The target surface covered by the binder is a helix, the loop that follows it and some neighboring strands, a patch that mixes acidic and hydrophobic side chains. The target is an NlpC/P60 family protein from Arcobacter sp. FWKO B, possibly just one domain of it, and the binder is a 120-residue nanobody. All structures and binding outcomes here come from computer predictions, with nothing measured at the bench.

Target sequence: MLLQKRFYLVKRVISACLLFLTTTLISDPLNSAEPSVFTETHDTKQAPLEVKNNQNFVEDVKTFLDTEYKKLQDKILEFAFSFLGQGYKFGASAKSAKTDCSLYTKNVFAKLGIDLPRTSFEQSNLGKLVSKDELQVGDLLFFRTYKRTPSHVGIYIGDNQMIHASFNSNEVKIDSLDKKYYKDRFLFAKRVI

Starting nanobody: QVQLVESGGGLVQAGGSLRLSCAASGSVRNIRLMGWYRQAPGKQREVVATSSRSGIINYADSVKGRFTISRDNDKNTVDLQMNNLKPEDTADYYCRALQLGPSYKVYDYWGQGTQVTVSS

The two are predicted to dock like this:
Amino acid sequence: MLLQKRFYLVKRVISACLLFLTTTLISDPLNSAEPSVFTETHDTKQAPLEVKNNQNFVEDVKTFLDTEYKKLQDKILEFAFSFLGQGYKFGASAKSAKTDCSLYTKNVFAKLGIDLPRTSFEQSNLGKLVSKDELQVGDLLFFRTYKRTPSHVGIYIGDNQMIHASFNSNEVKIDSLDKKYYKDRFLFAKRVI
Amino acid sequence: QVQLVESGGGLVQAGGSLRLSCAASGSVRNIRLMGWYRQAPGKQREVVATSSRSGIINYADSVKGRFTISRDNDKNTVDLQMNNLKPEDTADYYCRALQLGPSYKVYDYWGQGTQVTVSS
Repeated sequence: MLLQKRFYLVKRVISACLLFLTTTLISDPLNSAEPSVFTETHDTKQAPLEVKNNQNFVEDVKTFLDTEYKKLQDKILEFAFSFLGQGYKFGASAKSAKTDCSLYTKNVFAKLGIDLPRTSFEQSNLGKLVSKDELQVGDLLFFRTYKRTPSHVGIYIGDNQMIHASFNSNEVKIDSLDKKYYKDRFLFAKRVI
Repeated sequence: QVQLVESGGGLVQAGGSLRLSCAASGSVRNIRLMGWYRQAPGKQREVVATSSRSGIINYADSVKGRFTISRDNDKNTVDLQMNNLKPEDTADYYCRALQLGPSYKVYDYWGQGTQVTVSS
């Protein structure tokens, strides 16, 4: 859990640094293919190595971040699936044997060290807005059901599917986003990882 | 495809014990969840116990402390040890396996079920 939090924070910091580095690399006139030892002065000793190493470094960091993100997505699936068939109760508490839609998402993400708020409406205000064609495993999906505002939440698990605590089935289950009920009620998605 | 073979059901007196076993065979790669579900006459099917590939275990409250699930990822088996059985445990018990395929496609497999009857 602590290691996952550290990788999450490192990913955000590295992503910001990566954007900065690519901007500075574009303005660097030292992108010539000449031998890297050309800058032998102590102050510029790193410049040609940094240019070559910055390109390799950027690719290596991207590969590392992609790998760690996929590991995080796999853990989300593990925790989400572990609750399949758990009973549903509207307004369930942490002491209840049953769950509801936003308590379910809260419980799954708590295993990753991410503390989501208790209600679907509050959860809908977190994270980055994600368009439907950019959905990734772990994105939160928000729907209007018994209210016109966000009143239901699920976790995207790929293949146009979600896992959620379903009122209609009284359990945690997997449903397709192509079902008319969910297609007609979908509002937006949020990325919190 | 995956085939689930169940065994261990039967008739037992209240307070007794039974052990259910389920083995998955066929294309058993990447089975993410295995578990036991039950359906009593006139009731909806409900979860009894589940075990994820990484060892995350959940129990229904009605069976906590009495039932124990165990999973062997190498053999692709899941067992349910049922102790201190009660008449309300009488049901058809089903093995389930959830397999994740390419592009995150979910395949959901069920066994044929095994009857457990607990007499008072």

Numbering is sequential along each chain and follows no antibody scheme. At the start, the nanobody's CDR1 and CDR2 loops meet the target helix from Asp74 to Ser82, while CDR3 reaches across to the strands. Substitutions are always in the nanobody, and the residues they contact are the target's. Each variant is compared with the baseline, the best design so far.

## Asparagine at 106

What does Val106Asn do to a CDR3 residue that only grazes the target's Ile157, Gln161 and Ile174? The variant ranks far worse, and the calculation cannot place it reliably on the target. A polar amide may be a poor substitute for a compact, branched side chain beside two isoleucines.

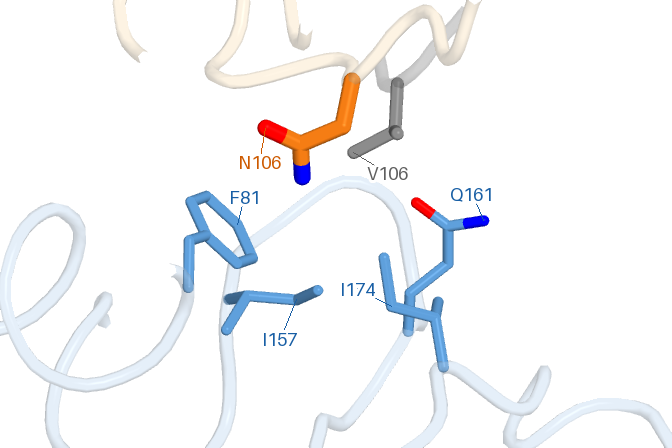
Val106Asn near the target's Phe81, Ile157, Gln161 and Ile174, with the old side chain in gray, the new one in orange and target residues in blue. Here and below, any dashes link polar atoms that lie close in one sampled model; some don't hold up in repeat predictions, and the text doesn't count them.

## Positions 100 and 104

How does Leu100Met/Tyr104Ile fare, when Leu100 brushes the target's Leu77 and Tyr104 lies against Leu77, Val137 and Gly158? Predicted binding is greatly reduced, with no dependable binding arrangement. Both new CDR3 side chains are hydrophobic, so shape may be the trouble, but their effects cannot be separated.

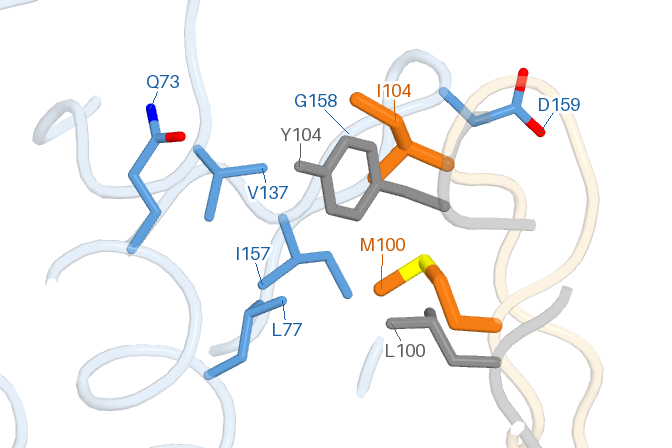
Leu100Met/Tyr104Ile, with target residues including Leu77, Val137 and Gly158.

## Threonine at 52

Ser52 in CDR2 hydrogen-bonds to the target's Glu78, so what follows from Ser52Thr? This variant ranks far better and becomes the baseline. Threonine keeps the hydrogen bond and also nestles against Glu78 and Ser82. Its extra methyl group probably fills a small space at the helix while leaving the hydroxyl in reach of its partner.

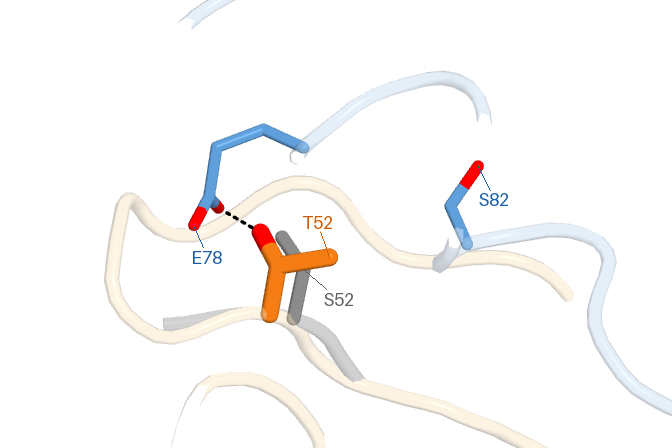
Ser52Thr beside the target's Glu78 and Ser82.

## Glutamine at 104

What happens with Tyr104Gln, given that the tyrosine covers the target's Leu77, Val137 and Gly158 and its backbone hydrogen-bonds to Gln161? Predicted binding is essentially unchanged, and the baseline keeps tyrosine. Glutamine retains the Gly158 contact and the backbone bond but gives up Leu77 and Val137. The ring's hydrophobic contacts therefore seem dispensable here.

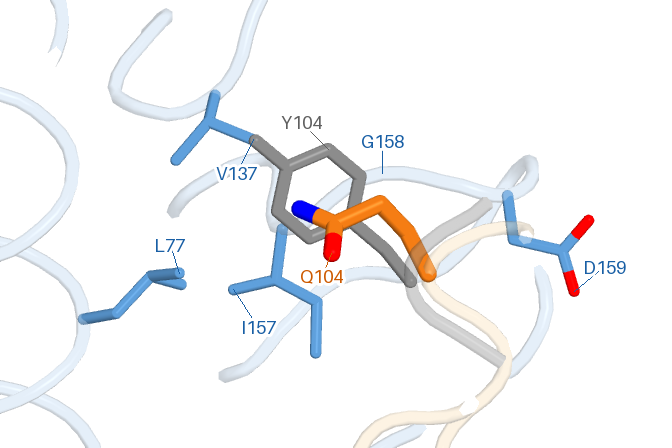
Tyr104Gln, with target residues including Leu77, Val137 and Gly158.

## Asparagine at 105

Lys105 in CDR3 makes only faint contact with the target's Asp159 and Gln161, so how is Lys105Asn received? It is disfavored by the calculation and is dropped. Asparagine sits against Asp159, but it has no charge. The lysine may offer an attraction to that acidic residue even without a close contact.

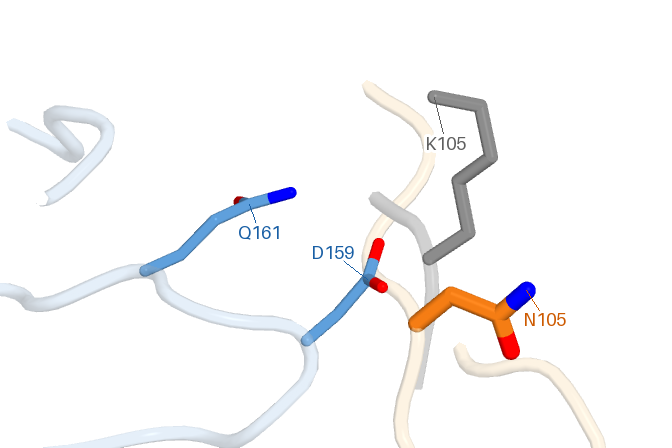
Lys105Asn near the target's Asp159 and Gln161.

## Positions 32 and 52

Arg32 in CDR1 forms salt bridges with the target's Asp74 and Glu78 and leans on Phe81, while Thr52 engages Glu78 and Ser82. What does Arg32Lys/Thr52Ser do? It ranks far worse. Lysine keeps only Phe81, serine loses Ser82, and the nanobody's Leu33, Ser54 and Leu98 also lose contacts. Arginine's broad guanidinium group probably spans two acids better than lysine's amine, though undoing Ser52Thr could explain much of the drop.

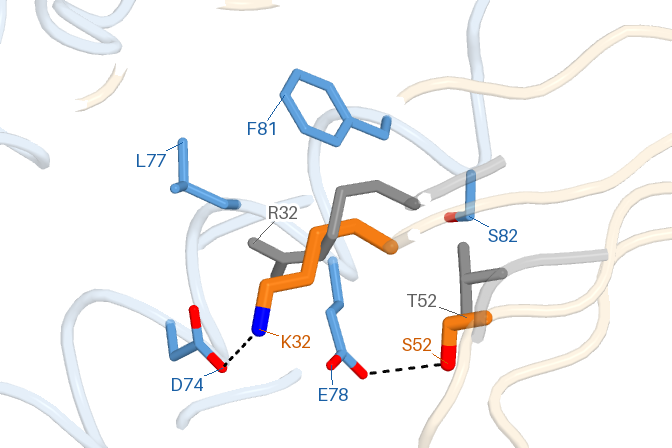
Arg32Lys/Thr52Ser, with target residues including Asp74, Glu78, Phe81 and Ser82.

## Positions 56 and 106

What comes of Ile56Val/Val106Thr, with Ile56 in CDR2 resting on the target's Glu78, Phe79 and Ser82, and Val106 now against Gln161? Predicted binding is improved, and both substitutions join the baseline. Val56 keeps Phe79 and Ser82, while Thr106 hydrogen-bonds to Gln161 and contacts Ile174. Threonine adds a hydroxyl to a valine-like shape, which plausibly suits this partly polar spot, but either change could supply the gain.

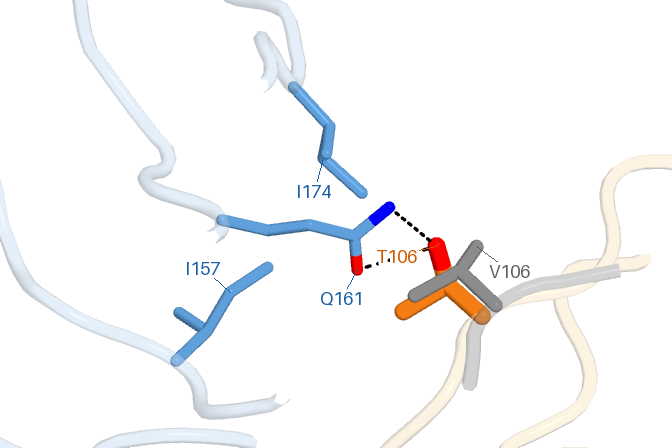
Val106Thr among the target's Ile157, Gln161 and Ile174.

## Serines at 52 and 53

Thr52 holds the target's Glu78 and Ser82, and Arg53 just skims Glu78. Where does Thr52Ser/Arg53Ser leave the design? Far below the baseline in the ranking, with no trustworthy placement on the target. It removes both the methyl group at 52 and a positive charge near the acidic helix, and either loss might matter.

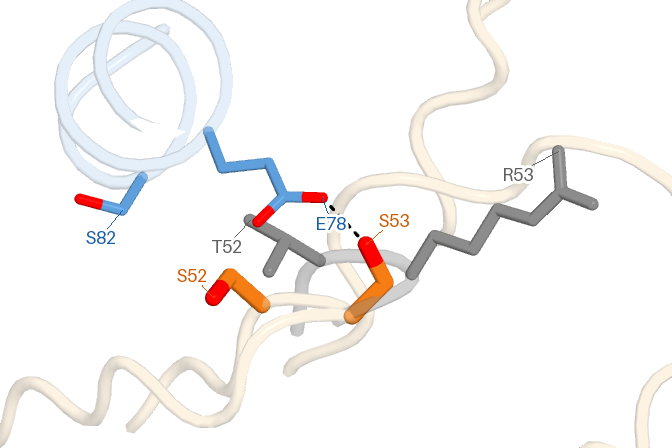
Thr52Ser/Arg53Ser beside the target's Glu78 and Ser82.

## Lysine at 52

What if Thr52Lys puts a positive charge where threonine hydrogen-bonds to the target's Glu78 and fits against Ser82? The substitution is predicted to be very harmful. The nanobody docks differently, with lysine only glancing off Ser82, Phe83 and Gln86. This site apparently needs a short side chain, even though its partner is acidic.

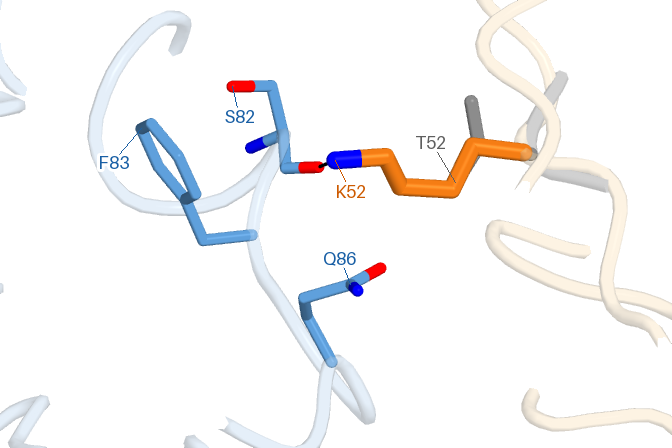
Thr52Lys with the target's Ser82, Phe83 and Gln86, the old binder overlaid on the new pose.

## Lysine at 53

Arg53 has only a marginal contact with the target's Glu78, so what is the effect of Arg53Lys? The variant ranks far worse. Lysine finds no lasting partner and the nanobody shifts, so that its Leu33 and Tyr37 lose the target's Leu84, and its Val47 loses Gly85. Arginine's slight contact does not explain so large an effect.

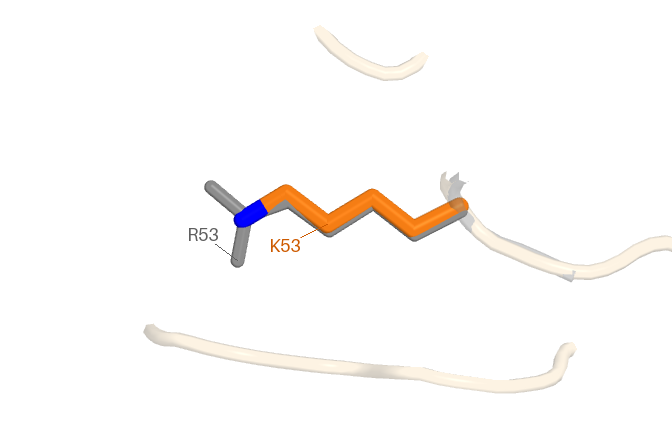
Arg53Lys, with the old binder overlaid on the new pose and no target residue near enough to draw.

## Positions 96 and 104

How does Arg96Ile/Tyr104Thr turn out, when Arg96 in CDR3 lies on the target's Leu84 and Tyr104 on Leu77, Val137 and Gly158? The calculation strongly disfavors it and settles on no reliable complex. Both replacements are shorter and branch close to the backbone, which might alter CDR3's shape, but neither can be singled out.

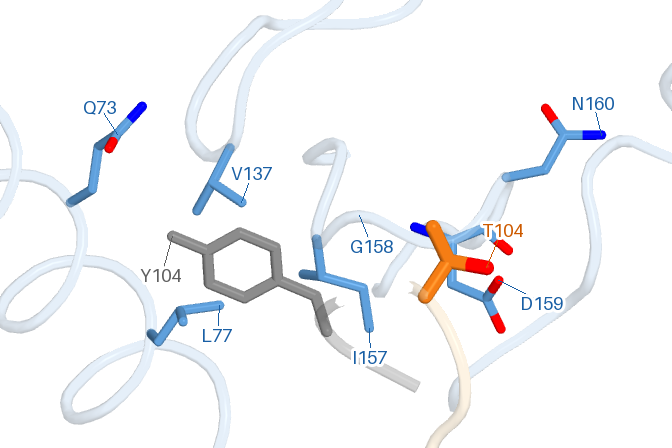
Tyr104Thr overlaid on the earlier design's pose, with target residues including Leu77, Val137 and Gly158.

## Positions 29 and 106

Arg29 in CDR1 has no persistent target contact, and Thr106 hydrogen-bonds to the target's Gln161 and touches Ile174. What does Arg29Ser/Thr106Val bring? Predicted binding is reduced. Ser29 likewise stays off the target, while Val106 merely rests against Gln161. The lost hydrogen bond and Ile174 contact are the likelier cause, although an indirect effect at 29 remains possible.

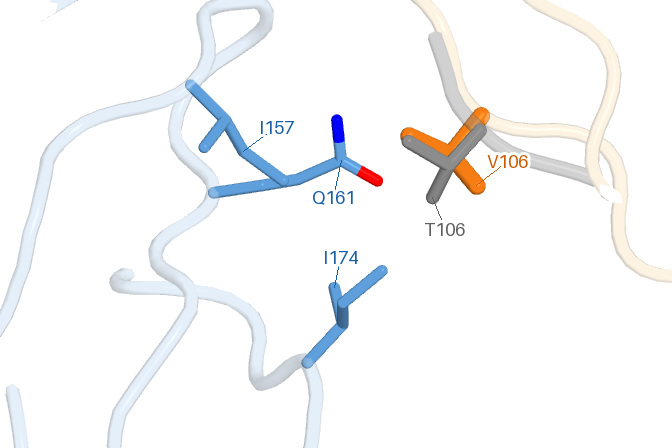
Thr106Val among the target's Ile157, Gln161 and Ile174.

## Positions 33 and 105

What about Leu33Thr/Lys105Ala, where Leu33 in CDR1 sits on the target's Phe81 and Leu84, and Lys105 against Asp159? This pair ranks far worse. Thr33 scarcely reaches Phe81 and misses Leu84, and Ala105 only brushes Asp159 and Gln161. Less hydrophobic cover and the loss of a charge may both contribute.

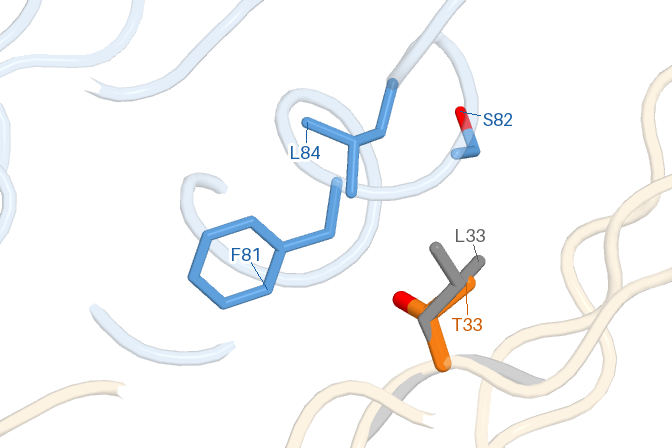
Leu33Thr near the target's Phe81, Ser82 and Leu84.

## Leucine at 104, glutamine at 106

Tyr104 spans the target's Leu77, Val137 and Gly158, and Thr106 engages Gln161 and Ile174. How does Tyr104Leu/Thr106Gln compare? It is predicted to be very harmful. Leu104 is left with a faint contact to Asp159, Gln106 lies against Phe81 instead, and the nanobody's Ser54 loses its backbone bond and packing with Glu78. Glutamine may be too long for threonine's niche, though leucine could share the blame.

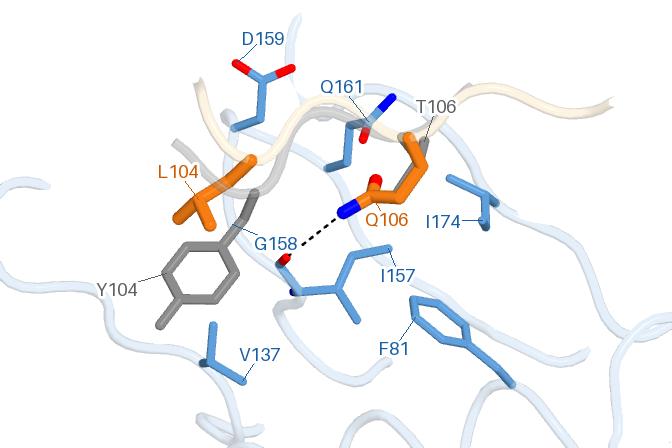
Tyr104Leu/Thr106Gln, with target residues including Phe81, Asp159, Gln161 and Ile174.

## Leucine at 104, asparagine at 106

Starting from those same tyrosine and threonine contacts, what does Tyr104Leu/Thr106Asn give? Predicted binding again falls steeply. Asn106 hydrogen-bonds to the target's Gln161 but misses Ile174, Leu104 only grazes Asp159 and Gln161, and the nanobody's Arg32 loses its salt bridge to Asp74. Together with Val106Asn, this suggests that 106 needs a compact, branched shape more than a hydrogen bond, although Leu104 is never tested alone.

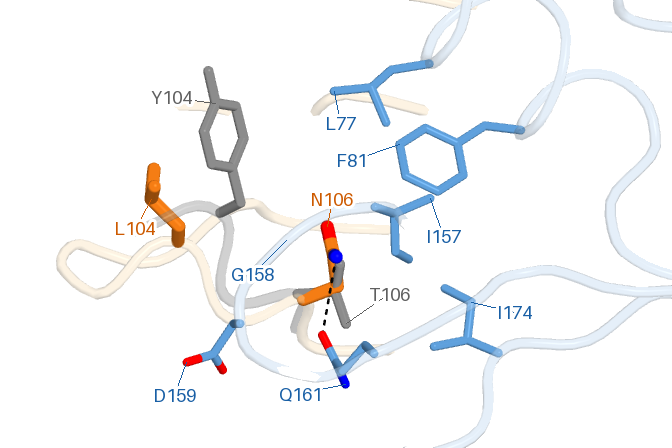
Tyr104Leu/Thr106Asn, with target residues including Leu77, Asp159, Gln161 and Ile174.

## Arginine at 105

Lys105 lies against the target's Asp159, so what does Lys105Arg change? The substitution is predicted to be harmless but no real help, and lysine stays. Arginine forms a salt bridge with Asp159. Perhaps having a positive charge nearby matters more than making that particular bond.

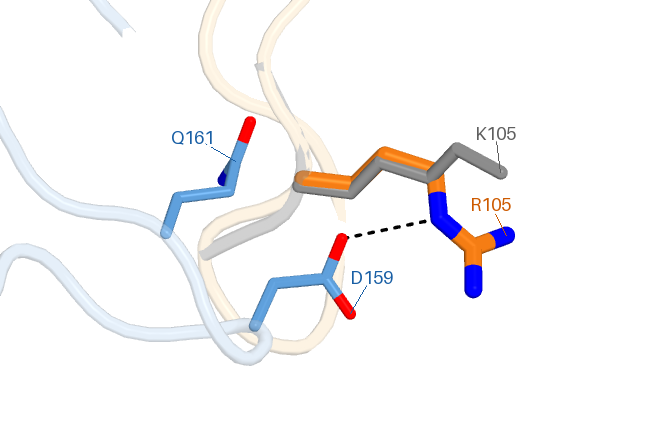
Lys105Arg near the target's Asp159 and Gln161.

## Positions 53 and 54

Arg53 skims the target's Glu78, and Ser54 presses against it, hydrogen-bonding through both backbone and side chain. What results from Arg53Lys/Ser54Gly? The variant ranks better and becomes the baseline. Lys53 touches Glu78 lightly and Gly54 keeps only the backbone bond, so added contacts do not explain the gain. Since Arg53Lys alone ranks far worse, glycine makes the difference in this pairing, perhaps by letting CDR2 turn more easily. Ser54Gly by itself is untested.

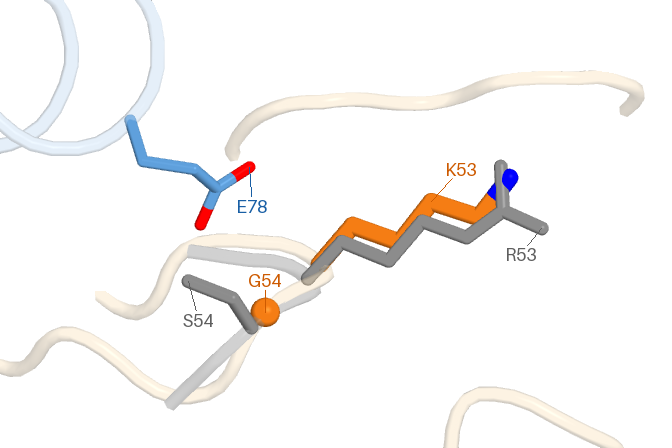
Arg53Lys/Ser54Gly beside the target's Glu78.

## Positions 56 and 105

With Val56 on the target's Phe79 and Ser82, and Lys105 now only brushing Asp159 and Gln161, how does Val56Lys/Lys105Arg fare? It is heavily disfavored by the calculation. The nanobody adopts another orientation, with Lys56 on Phe83 and Gln86 and Arg105 lacking a stable partner. Lys105Arg is neutral in an earlier baseline, so suspicion falls on the long, charged lysine at a hydrophobic contact.

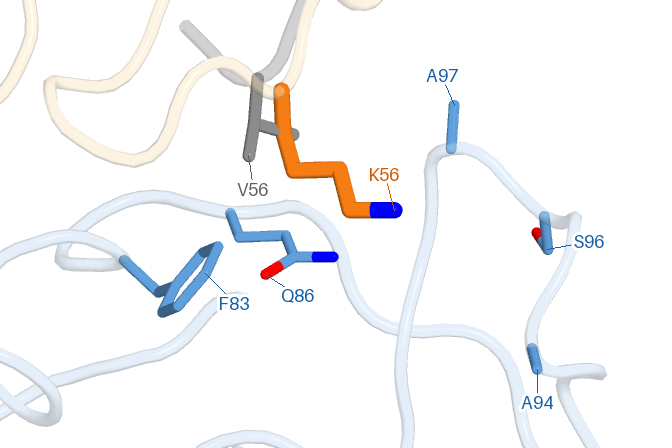
Val56Lys, with target residues including Phe83 and Gln86, the old binder overlaid on the new pose.

## What this target wants

The best design carries Ser52Thr/Arg53Lys/Ser54Gly/Ile56Val/Val106Thr. It ranks far better than the starting nanobody, and its interface is predicted with confidence.

Final nanobody: QVQLVESGGGLVQAGGSLRLSCAASGSVRNIRLMGWYRQAPGKQREVVATSTKGGVINYADSVKGRFTISRDNDKNTVDLQMNNLKPEDTADYYCRALQLGPSYKTYDYWGQGTQVTVSS

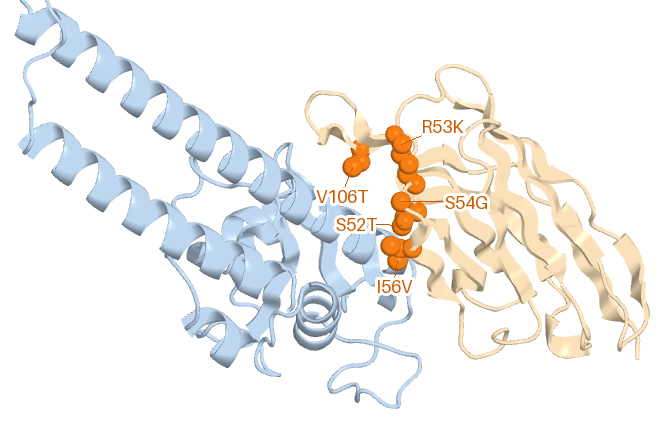
The whole final complex, with the target in pale blue, the binder in pale orange and side chains that differ from the start as orange spheres.

Along the target's helix, the predictions favor close-fitting partners for its acidic residues. The nanobody's Arg32 bridges Asp74 and Glu78, the backbone of Gly54 bonds to Glu78, and Thr52, the clearest single gain, combines a hydroxyl for Glu78 with snug packing at Ser82.

The favored designs also cover the target's hydrophobic side chains, with Leu33 and Leu98 on Phe81 and Leu84, and Val56 on Phe79. The nanobody's Tyr37, Thr50 and Asn58 hydrogen-bond to the target backbone at Leu84 or Ser82, though these three and Leu98 are never varied.

At the strands, the predictions favor a small, branched residue at nanobody position 106, preferably threonine to meet the target's Gln161 and Ile174, and a positive charge at 105 near Asp159. Position 104 accepts tyrosine or glutamine.

The calculation disfavors lysine at 52, asparagine at 105 or 106, and lysine at 53 while 54 is still serine. Lysine at 32 or 56, threonine at 33, glutamine at 106, and leucine, isoleucine or threonine at 104 also call for caution, though each appears only alongside another substitution.